Our target is a metallophosphoesterase from Eubacteriales.

Here is its sequence: MIYITGDTHGEQSRFYDRRLLPDGVLTENDYLIVCGDFGYVFRNDTTERLFLNDLERLPYTVLFVDGNHENFNALYEFPTVEWHGGRVHKVRENILHLMRGEIYEIEGKTFFAMGGAYSIDGYMRTEGFSLWRQELPDKEEYENAAKNLKAHGFKVDYILTHTMPREMVLRFGKNPDAHEMELSGFLEWVMYETDFKHWYCGHWHADLDLTEKFTILWFDIRTIE

And here is the minibinder we start from: RRMYRRGGYHIYELEEDVPADDDDDSDPDNYYHVVFRIEMSDDGEEFSITEEIYDAQGNLIAS

Predicted complex (target, then binder):
């Protein structure tokens, strides 16, 4: 079973929601996807490590796309391993960071992951403590995404991002930020060039179906069928 | 934004004017002109992503 939710921001109760653990029947072959702003690799302190130890005891596997509120220096120091056809950072045995531009096969379904977003409140945060330059993709990460999409014939079942395509930002009633122009433009290009069944994102703090194929998640927990 | 084909490439192009002074947005004539472009060859073997930044005088200042 594959479940998906939005931003968790280090809040634990989402992972113990009755929708995930109604009878305690889930296993490591069941998944919860977090659409960025995971929040358990942020302060990089003893308290967060204890929370990760608690999450490691979950019966299911946690997958997350990176958001704009992650400690990228700490995150990128975790081992890189191959997992279901793509690369992940292994934070714990059952807690995996889905790397930018990778494509995974889970339960016979393909998932394209492209994390990152611009932090509009970045002026209030300190570089290296609460803000990292890696929140936006670099050229190599865009090239990795294009390469993997091409290798899959520009066809995937699901797309997982933190922020969303420029056109979807406009549809949501916001103005695309110039600092995010490259990423939101790249995602718009992906949206037009790629055949997909459904796109899930977080970041925008709403539980909303923008179209029949595009969903913003926050607190909602959905099943991918 | 513009999407078109030219010389065996699919091209996605986006242009925006961005205020030059991030502390003062009162002068709309003081801006950078940004051109974002993705190019993919028809066979998918060539991919490029470029960003060109121009000052208010039209000089290319970064790419």
């Amino acid at each position: 079973m594959i479940y998906i939710t939005g931003d968790t921001h280090g809040e634990q109760s989402r992972f113990y929601d009755r929708r995930l653990l109604p009878d305690g029947v889930l296993t490591e072959n069941d998944y919860l996807i977090v659409c960025g702003d995971f929040g358990y690799v942020f302060r990089n302190d003893t308290t967060e490590r204890l929370f990760l130890n608690d999450l490691e005891r979950l019966p299911y596997t946690v997958l997350f796309v990176d958001g704009n509120h992650e400690n990228f220096n700490a995150l990128y120091e975790f081992p890189t391993v191959e997992w279901h056809g793509g690369r992940v950072h292994k934070v714990r045995e059952n807690i995996l960071h889905l790397m930018r531009g990778e494509i995974y096969e889970i339960e016979g379904k393909t998932f394209f992951a492209m994390g990152g977003a611009y932090s509009i409140d970045g002026y209030m945060r300190t570089e290296g403590f609460s803000l990292w330059r890696q929140e936006l993709p670099d050229k190599e990460e865009y090239e990795n995404a294009a390469k993997n999409l091409k290798a899959h014939g520009f066809k995937v079942d699901y797309i997982l991002t933190h922020t969303m395509p420029r056109e979807m930002v406009l549809r949501f009633g916001k103005n695309p930020d110039a600092h995010e122009m490259e990423l939101s433009g790249f995602l718009e290009w992906v949206m037009y060039e790629t055949d997909f069944k459904h796109w899930y994102c977080g970041h925008w703090h709403a539980d909303l179906d923008l179209t029949e194929k595009f969903t913003i998640l926050w607190f909602d927990i959905r099943t991918i069928e | 934004r513009r999407m078109y084909r030219r010389g065996g490439y699919h091209i996605y192009e986006l242009e925006e004017d961005v205020p030059a002074d991030d502390d003062d947005d009162s002068d709309p004539d003081n801006y950078y002109h940004v051109v974002f472009r993705i190019e993919m060859s028809d066979d998918g073997e060539e991919f490029s992503i470029t960003e060109e930044i121009y000052d208010a005088q039209g000089n290319l200042i970064a790419s």

Every structure I describe is computed rather than measured, and every effect on binding is a judgment drawn from how a structure prediction model rates the interface.

Our first mutant changes binder Met40 to Ile. This methionine sits on the third strand and rests against Phe154 and Trp189 of the target. The mutant is expected to be a far weaker binder, so the starting sequence remains our working design. The calculation cannot place the mutant on the target reliably, which leaves us no new contacts to inspect. One possibility is that isoleucine, which branches right beside the backbone, lacks the reach or shape to meet those aromatic rings.

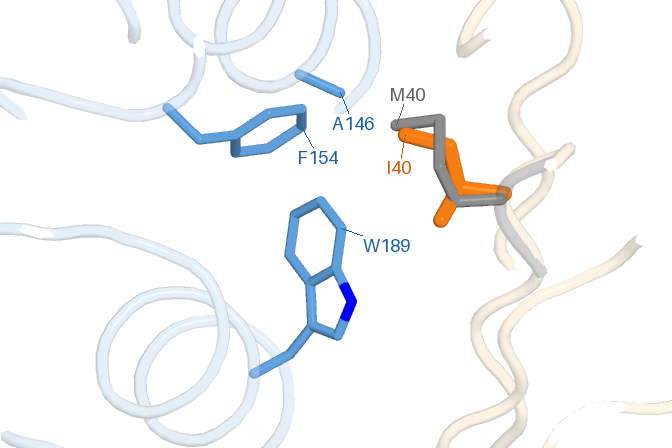
Binder Met40 to Ile, with the old side chain in gray, the new one in orange, and target Ala146, Phe154 and Trp189 in blue. Throughout, dashed lines are the polar contacts of just the one model drawn; the text follows the consensus of the predictions, so the two can differ.

Next we take two changes together, Glu16 to Leu and Gly44 to Tyr. Glu16, on the binder's second strand, forms a salt bridge with target Arg166 and touches Met181, while Gly44, in a loop, hydrogen bonds through its backbone to target Lys150. The modelled interaction gets weaker, and we keep neither change. Leu16 lies against target Ala178 and Met181, and Tyr44 retains the backbone bond while leaning on Lys150 and Phe154. But the salt bridge is gone, and binder Arg1 now sits near the similarly charged Arg166. Leaving that target arginine without its acidic partner may be the cost, though we cannot separate the two changes.

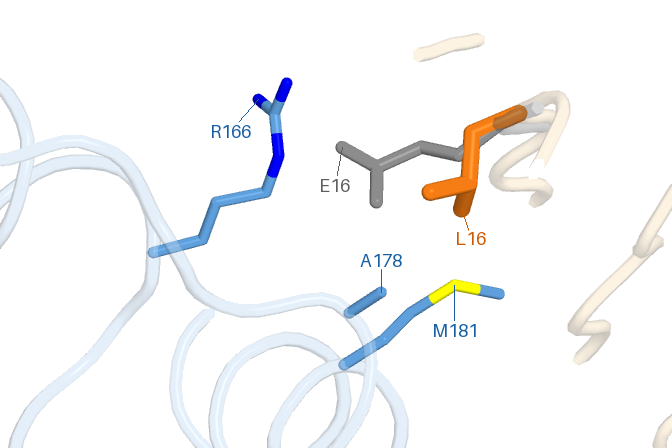
Binder Glu16 to Leu, beside target Arg166, Ala178 and Met181.

Now we move to the binder's fourth strand and change Glu51 to Ser. The glutamate lies close to Glu182 of the target. This mutant is expected to be a far stronger binder, and it becomes the working design. Ser51 touches Glu182 and hydrogen bonds to it, so the likely explanation is that a repulsion between negative charges has given way to a small, compatible neighbor. Elsewhere, binder Met3 reaches target Glu193, binder Pro19 and Asp22 engage target Asn175, and binder Tyr12 loses touch with target Gly185.

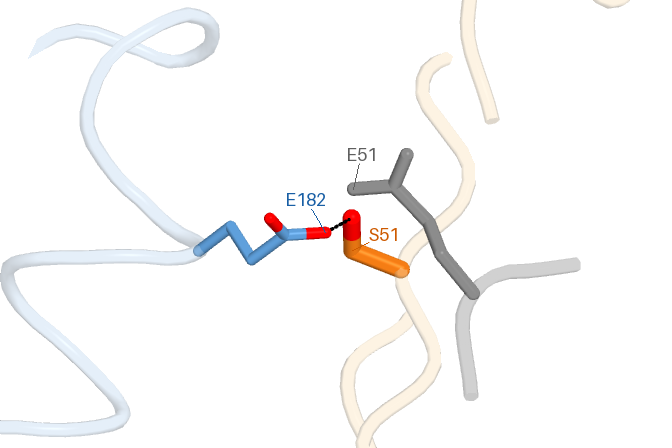
Binder Glu51 to Ser, next to target Glu182.

Further along that strand we change Ile53 to Phe. The isoleucine contacts target Ala178 and His179. The calculation disfavors this mutant, so Ile53 stays. The ring still meets Ala178 but trades His179 for Met181, while binder Pro19 and Asp22 let go of target Asn175 and binder Arg1 comes near target Arg166. Perhaps the larger side chain shifts how the binder sits, at the expense of contacts elsewhere.

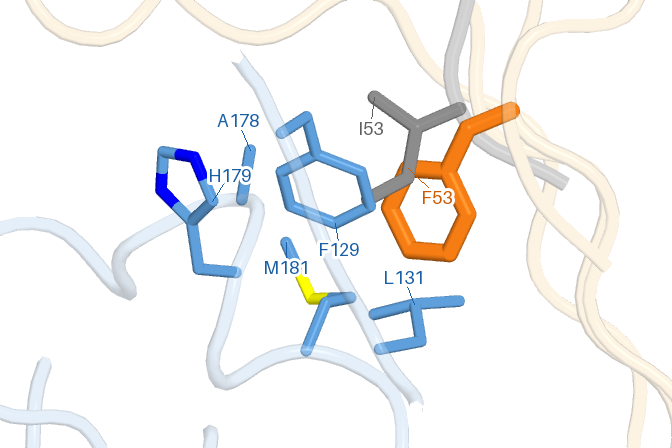
Binder Ile53 to Phe, with target residues including Ala178, His179 and Met181.

What about Ile38 to Leu? This residue, on the binder's third strand, lies against target Phe186 and Trp189. The modelled interaction is about as strong as before, and we stay with isoleucine. Leucine meets the same rings, which suggests that either aliphatic shape serves here. Binder Asp42 gains a backbone hydrogen bond to target Lys150, and binder Ser51 loses its bond to target Glu182, with no clear net effect.

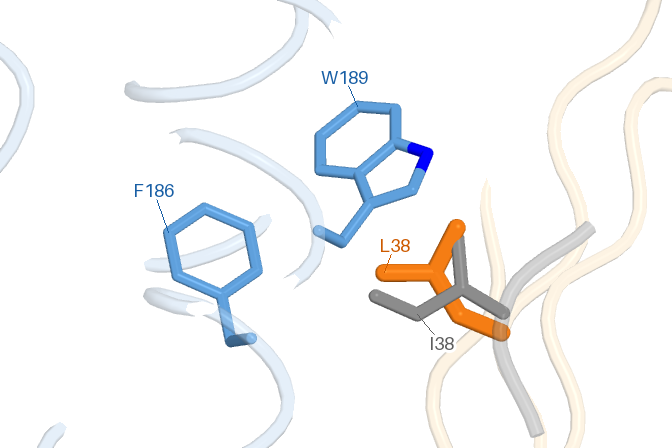
Binder Ile38 to Leu, with target Phe186 and Trp189.

Our next mutant changes Asp42 to Glu, at a binder loop position that has no lasting contact with the target in the working design. The calculation has no real preference, and Asp42 remains. The glutamate finds no steady partner either, so presumably we have only moved the same charge a little further into solvent.

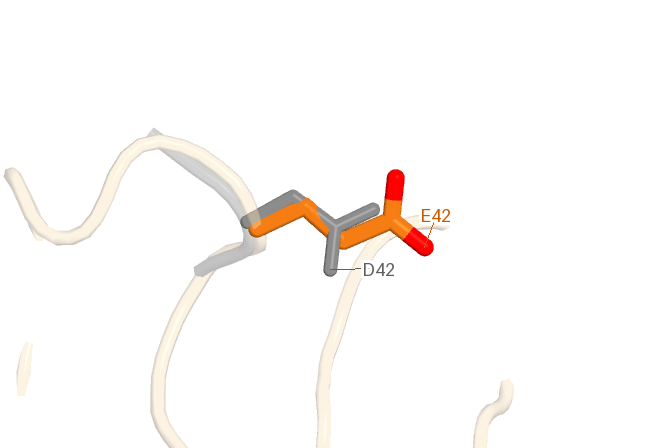
Binder Asp42 to Glu, with no target residue near enough to be drawn.

Back on the binder's fourth strand, we change Phe47 to Ile. The phenylalanine touches target Tyr142, Glu143, Ala146, Phe186 and Trp189. The modelled interaction gets much weaker, and we keep Phe47. Isoleucine holds on to Glu143 and Ala146 but loses all the aromatic partners, and binder Met40 and Ile49 give up some contacts as well. I infer that the large, flat ring spans a gap between target helices that a shorter, branched side chain cannot fill.

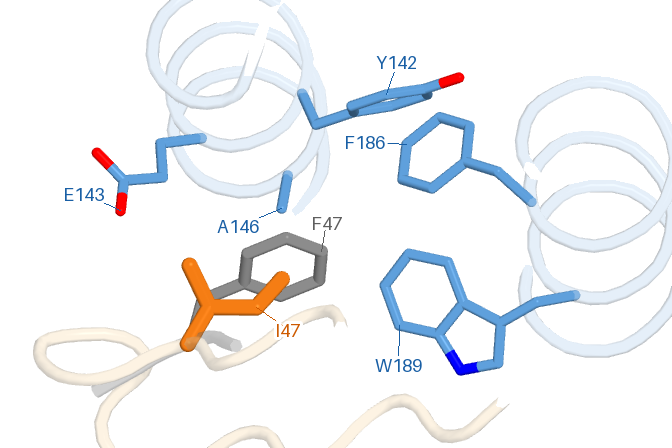
Binder Phe47 to Ile, among target Tyr142, Glu143, Ala146, Phe186 and Trp189.

On the same strand we now pair Ile49 to Arg with Ile53 to Leu. Ile49 sits against target Tyr142, Glu182 and Phe186 and makes a backbone hydrogen bond to Lys139, while Ile53 touches target Ala178 and His179. The pair is strongly disfavored by the calculation and is set aside. Arg49 does form a salt bridge with Glu182, but it loses Phe186 and the bond to Lys139, and it approaches the positive charge of target Arg133. Leu53 keeps only Ala178, and binder Ser51 no longer bonds to Glu182. A new salt bridge may be poor payment for putting charge into a largely hydrophobic site, although Leu53 could share the blame.

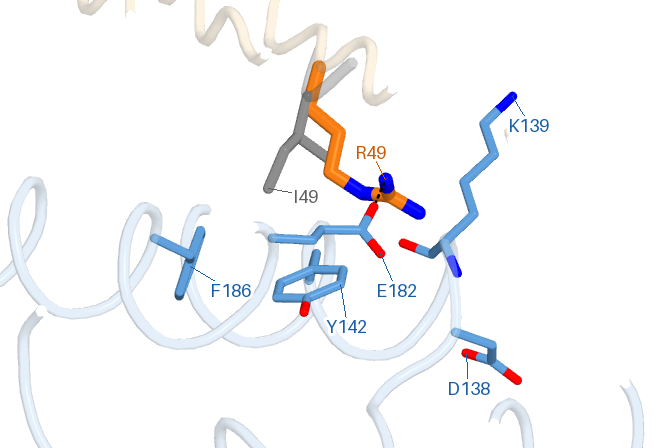
Binder Ile49 to Arg, with target Asp138, Lys139, Tyr142, Glu182 and Phe186.

Let's return to the binder's third strand and change Met40 to Leu. In the working design, the methionine touches target Ala146, Lys150, Phe154 and Trp189. This mutant is expected to bind about equally well, and Met40 stays. Leucine gives up Ala146 and Lys150 but still reaches Phe154 and Trp189. Compare that with isoleucine at this position: the aromatic contacts appear to be what matters, and a branch further from the backbone seems compatible with them.

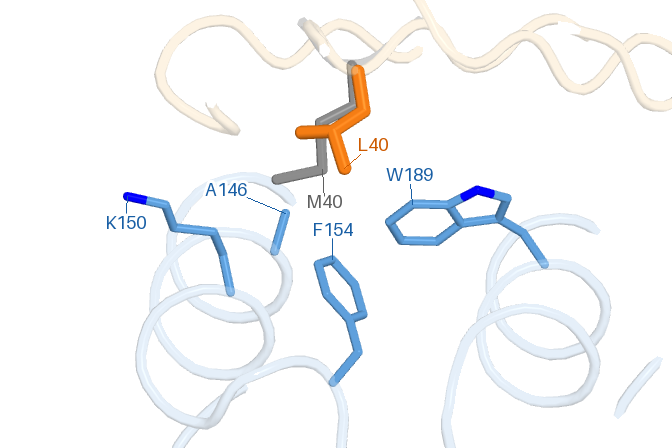
Binder Met40 to Leu, near target Ala146, Lys150, Phe154 and Trp189.

Now we change binder Ile49 to Trp. Recall that the isoleucine contacts target Tyr142, Glu182 and Phe186, with its backbone bonded to Lys139. We get what is expected to be a much weaker binder, so we keep Ile49. Tryptophan lies against Lys139, Tyr142 and Glu182, but the backbone bond and the Phe186 contact disappear. It is probably too bulky to settle where isoleucine does, and like arginine it misses Phe186.

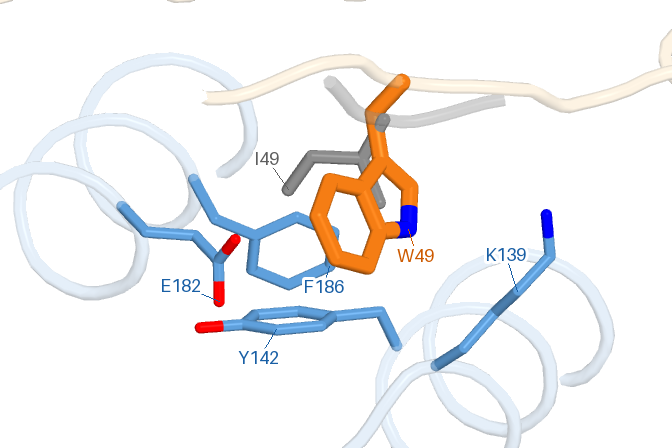
Binder Ile49 to Trp, with target Lys139, Tyr142, Glu182 and Phe186.

The next mutant combines His10 to Lys with Phe36 to Val. His10, on the binder's second strand, only grazes target Glu193, and Phe36, on the third, rests on target Glu182 and Gly185. The calculation favors this mutant, and both changes enter the working design. Lys10 forms a salt bridge with Glu193, Val36 touches target Met181 and Glu182, and binder Tyr12 regains Gly185. The gain could come from the new charge pair, from a smaller side chain fitting better against the target helix, or from both.

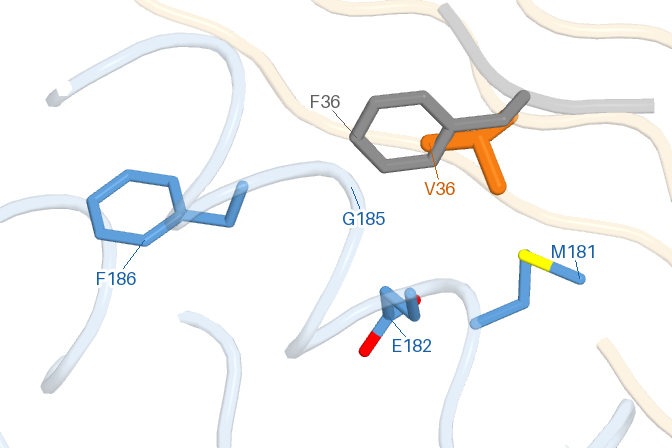
Binder Phe36 to Val, facing target Met181, Glu182, Gly185 and Phe186.

From there we change binder Phe47 to Val. The ring still contacts target Tyr142, Glu143, Ala146, Phe186 and Trp189. The modelled interaction gets weaker, and Phe47 is retained. Valine reaches only Glu143 and Ala146, and in the nearby binder loop, Asp43 loses a backbone hydrogen bond and Glu45 a salt bridge, both with target Lys150. As with isoleucine, the likely trouble is losing the target's aromatic cluster.

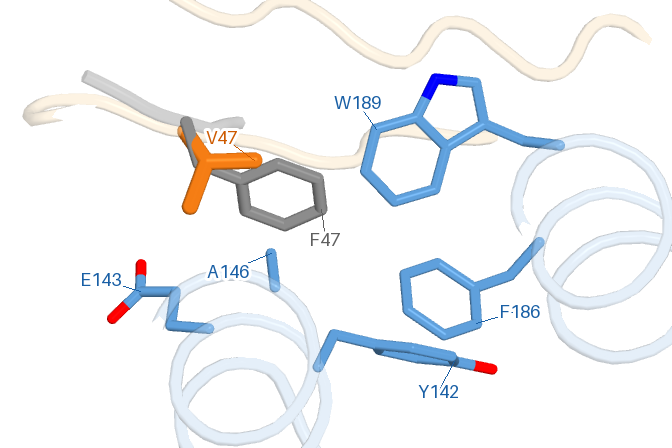
Binder Phe47 to Val, among target Tyr142, Glu143, Ala146, Phe186 and Trp189.

Now consider Asp22 to Pro, in the loop after the binder's second strand. The aspartate touches target Asn175 and hydrogen bonds to both its side chain and its backbone. The modelled interaction gets stronger, and we carry Pro22 forward. Proline makes a backbone hydrogen bond to Asn175 and nestles against it and target Asp177. Binder Asp25 also picks up a bond to Asn175, while binder Val36 slips off target Met181. Proline restricts the backbone, so it may hold this loop in a shape that suits the target loop opposite.

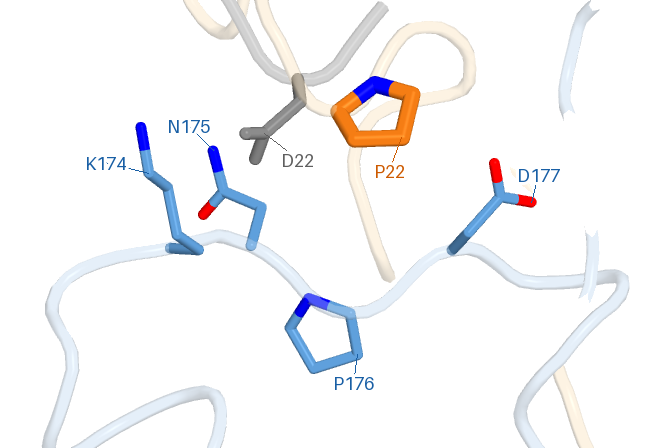
Binder Asp22 to Pro, alongside target Lys174, Asn175, Pro176 and Asp177.

In another binder loop we change Gly44 to Glu. At this point the glycine makes only glancing contact with target Lys150. Predicted binding is essentially unchanged, so we keep glycine. Glu44 lies against Lys150 without forming a salt bridge, a reminder that opposite charges on a presumably exposed loop need not pair up.

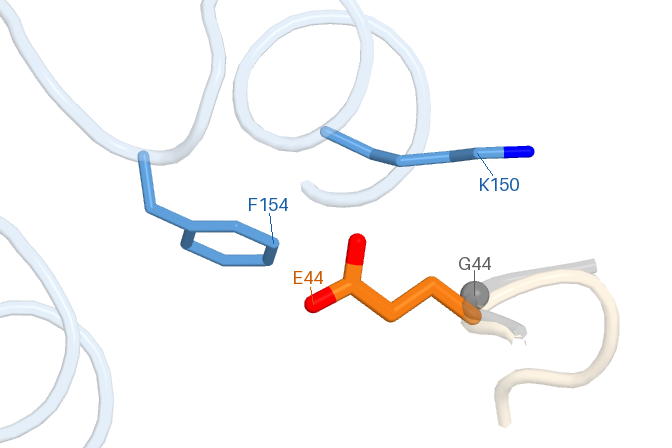
Binder Gly44 to Glu, near target Lys150 and Phe154.

Next come Asp43 to Pro and Ile49 to Met together. Asp43, in that same binder loop, just brushes target Lys150, and Ile49 has its familiar target partners, Lys139, Tyr142, Glu182 and Phe186. The calculation rates this mutant about level with the working design, and neither change is taken up. Pro43 remains marginal, though binder Met40 and Ser41 gain contact with Lys150. Met49 loses the backbone bond to Lys139 but keeps the other partners, plausibly because its flexible hydrophobic chain adapts to the site.

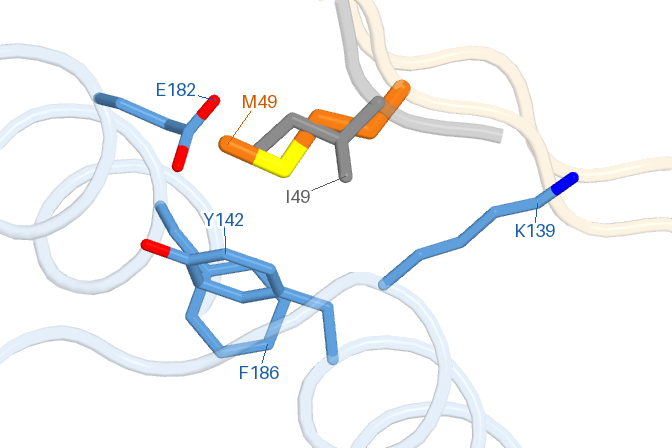
Binder Ile49 to Met, from the paired mutant, with target Lys139, Tyr142, Glu182 and Phe186.

Here is another pair, Met3 to Phe and Ser51 to His. Met3, on the binder's first strand, contacts target Tyr192 and Glu193, and Ser51 hydrogen bonds to target Glu182. The modelled interaction holds about steady, and the working design stands. Phe3 touches only Tyr192, while His51 lies against target His179 and Glu182 and bonds to the backbone of Ala178. Opposing effects could be cancelling, but the result fits the idea that the earlier gain at position 51 comes mainly from removing a negative charge.

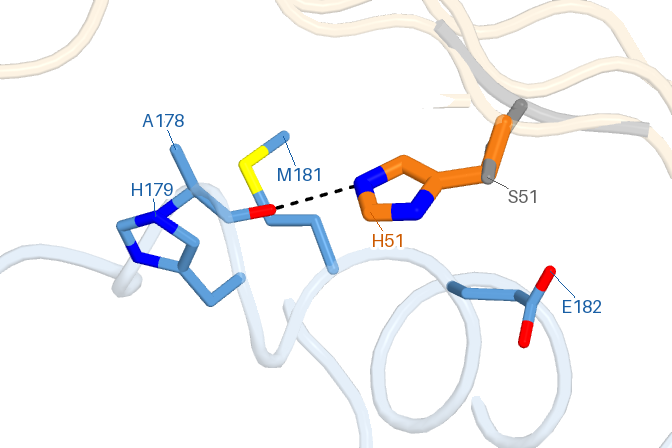
Binder Ser51 to His, with target Ala178, His179, Met181 and Glu182.

Now we take binder Ile49 to Met by itself, again replacing a residue that touches target Tyr142, Glu182 and Phe186 and bonds to Lys139. This mutant is expected to be neither a stronger nor a weaker binder, and Ile49 stays. Methionine again preserves the side-chain contacts and drops the backbone bond. That bond therefore looks dispensable, and a hydrophobic fit that includes Phe186 looks more important.

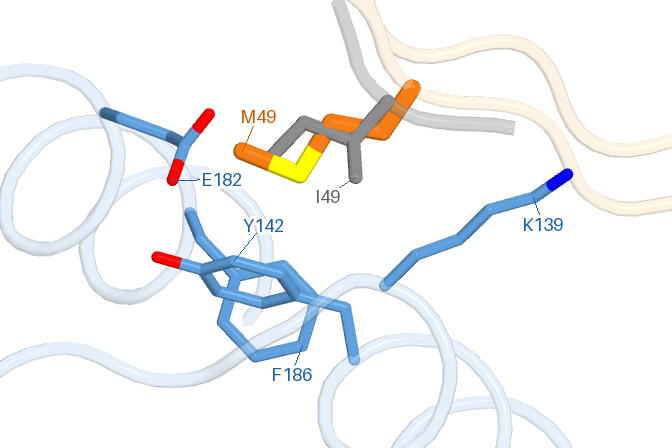
Binder Ile49 to Met alone, with target Lys139, Tyr142, Glu182 and Phe186.

We then change Lys10 to His along with Pro28 to Glu. Binder Lys10 forms the salt bridge with target Glu193, while Pro28, in a binder loop, has no persistent target contact. The calculation sees little difference, and we adopt neither change. His10 scarcely reaches Glu193, and Glu28 finds no partner. Since losing the salt bridge costs so little, Val36 may account for the earlier gain, but Glu28 and the altered background keep this from being a clean test.

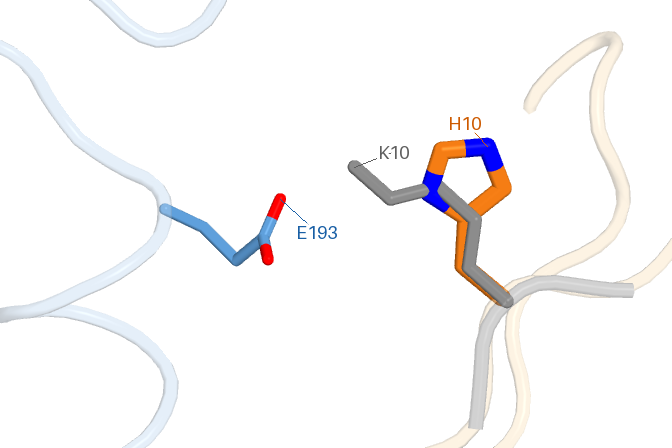
Binder Lys10 to His, opposite target Glu193.

So the best design overall carries Glu51 to Ser, His10 to Lys, Phe36 to Val and Asp22 to Pro. It is expected to be a far stronger binder than the starting design, and its interface is predicted with confidence.

Here is its sequence: RRMYRRGGYKIYELEEDVPADPDDDSDPDNYYHVVVRIEMSDDGEEFSITSEIYDAQGNLIAS

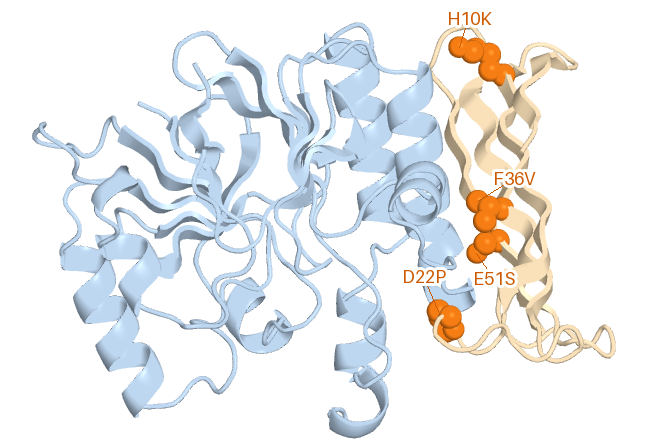
The whole final complex, with the target in pale blue, the binder in pale orange, and side chains that differ from the start as orange spheres.

What, then, does this target want from a binder? The predictions favor a sheet that presents well-fitted hydrophobic side chains to target Tyr142, Phe154, Phe186 and Trp189. On the binder, that means phenylalanine at 47, isoleucine or methionine at 49, methionine or leucine at 40, and isoleucine or leucine at 38. At 53, facing target Ala178 and His179, isoleucine is preferred to phenylalanine.

Around that core, the predictions favor an uncharged polar residue such as serine at binder position 51, beside target Glu182, and proline at 22, against the target's Asn175 loop. Binder Val36 and Lys10 are favored as a pair, and Glu16 is probably worth keeping opposite target Arg166. The changes tried in the binder loop from 42 to 44 offer no predicted gain.

What the predictions tell us to avoid is a negative charge at 51, isoleucine at 40, a small branched residue at 47, and tryptophan or probably arginine at 49. Across these mutants, fitting the target's aromatic residues and relieving charge repulsion appear to count for more than adding a salt bridge.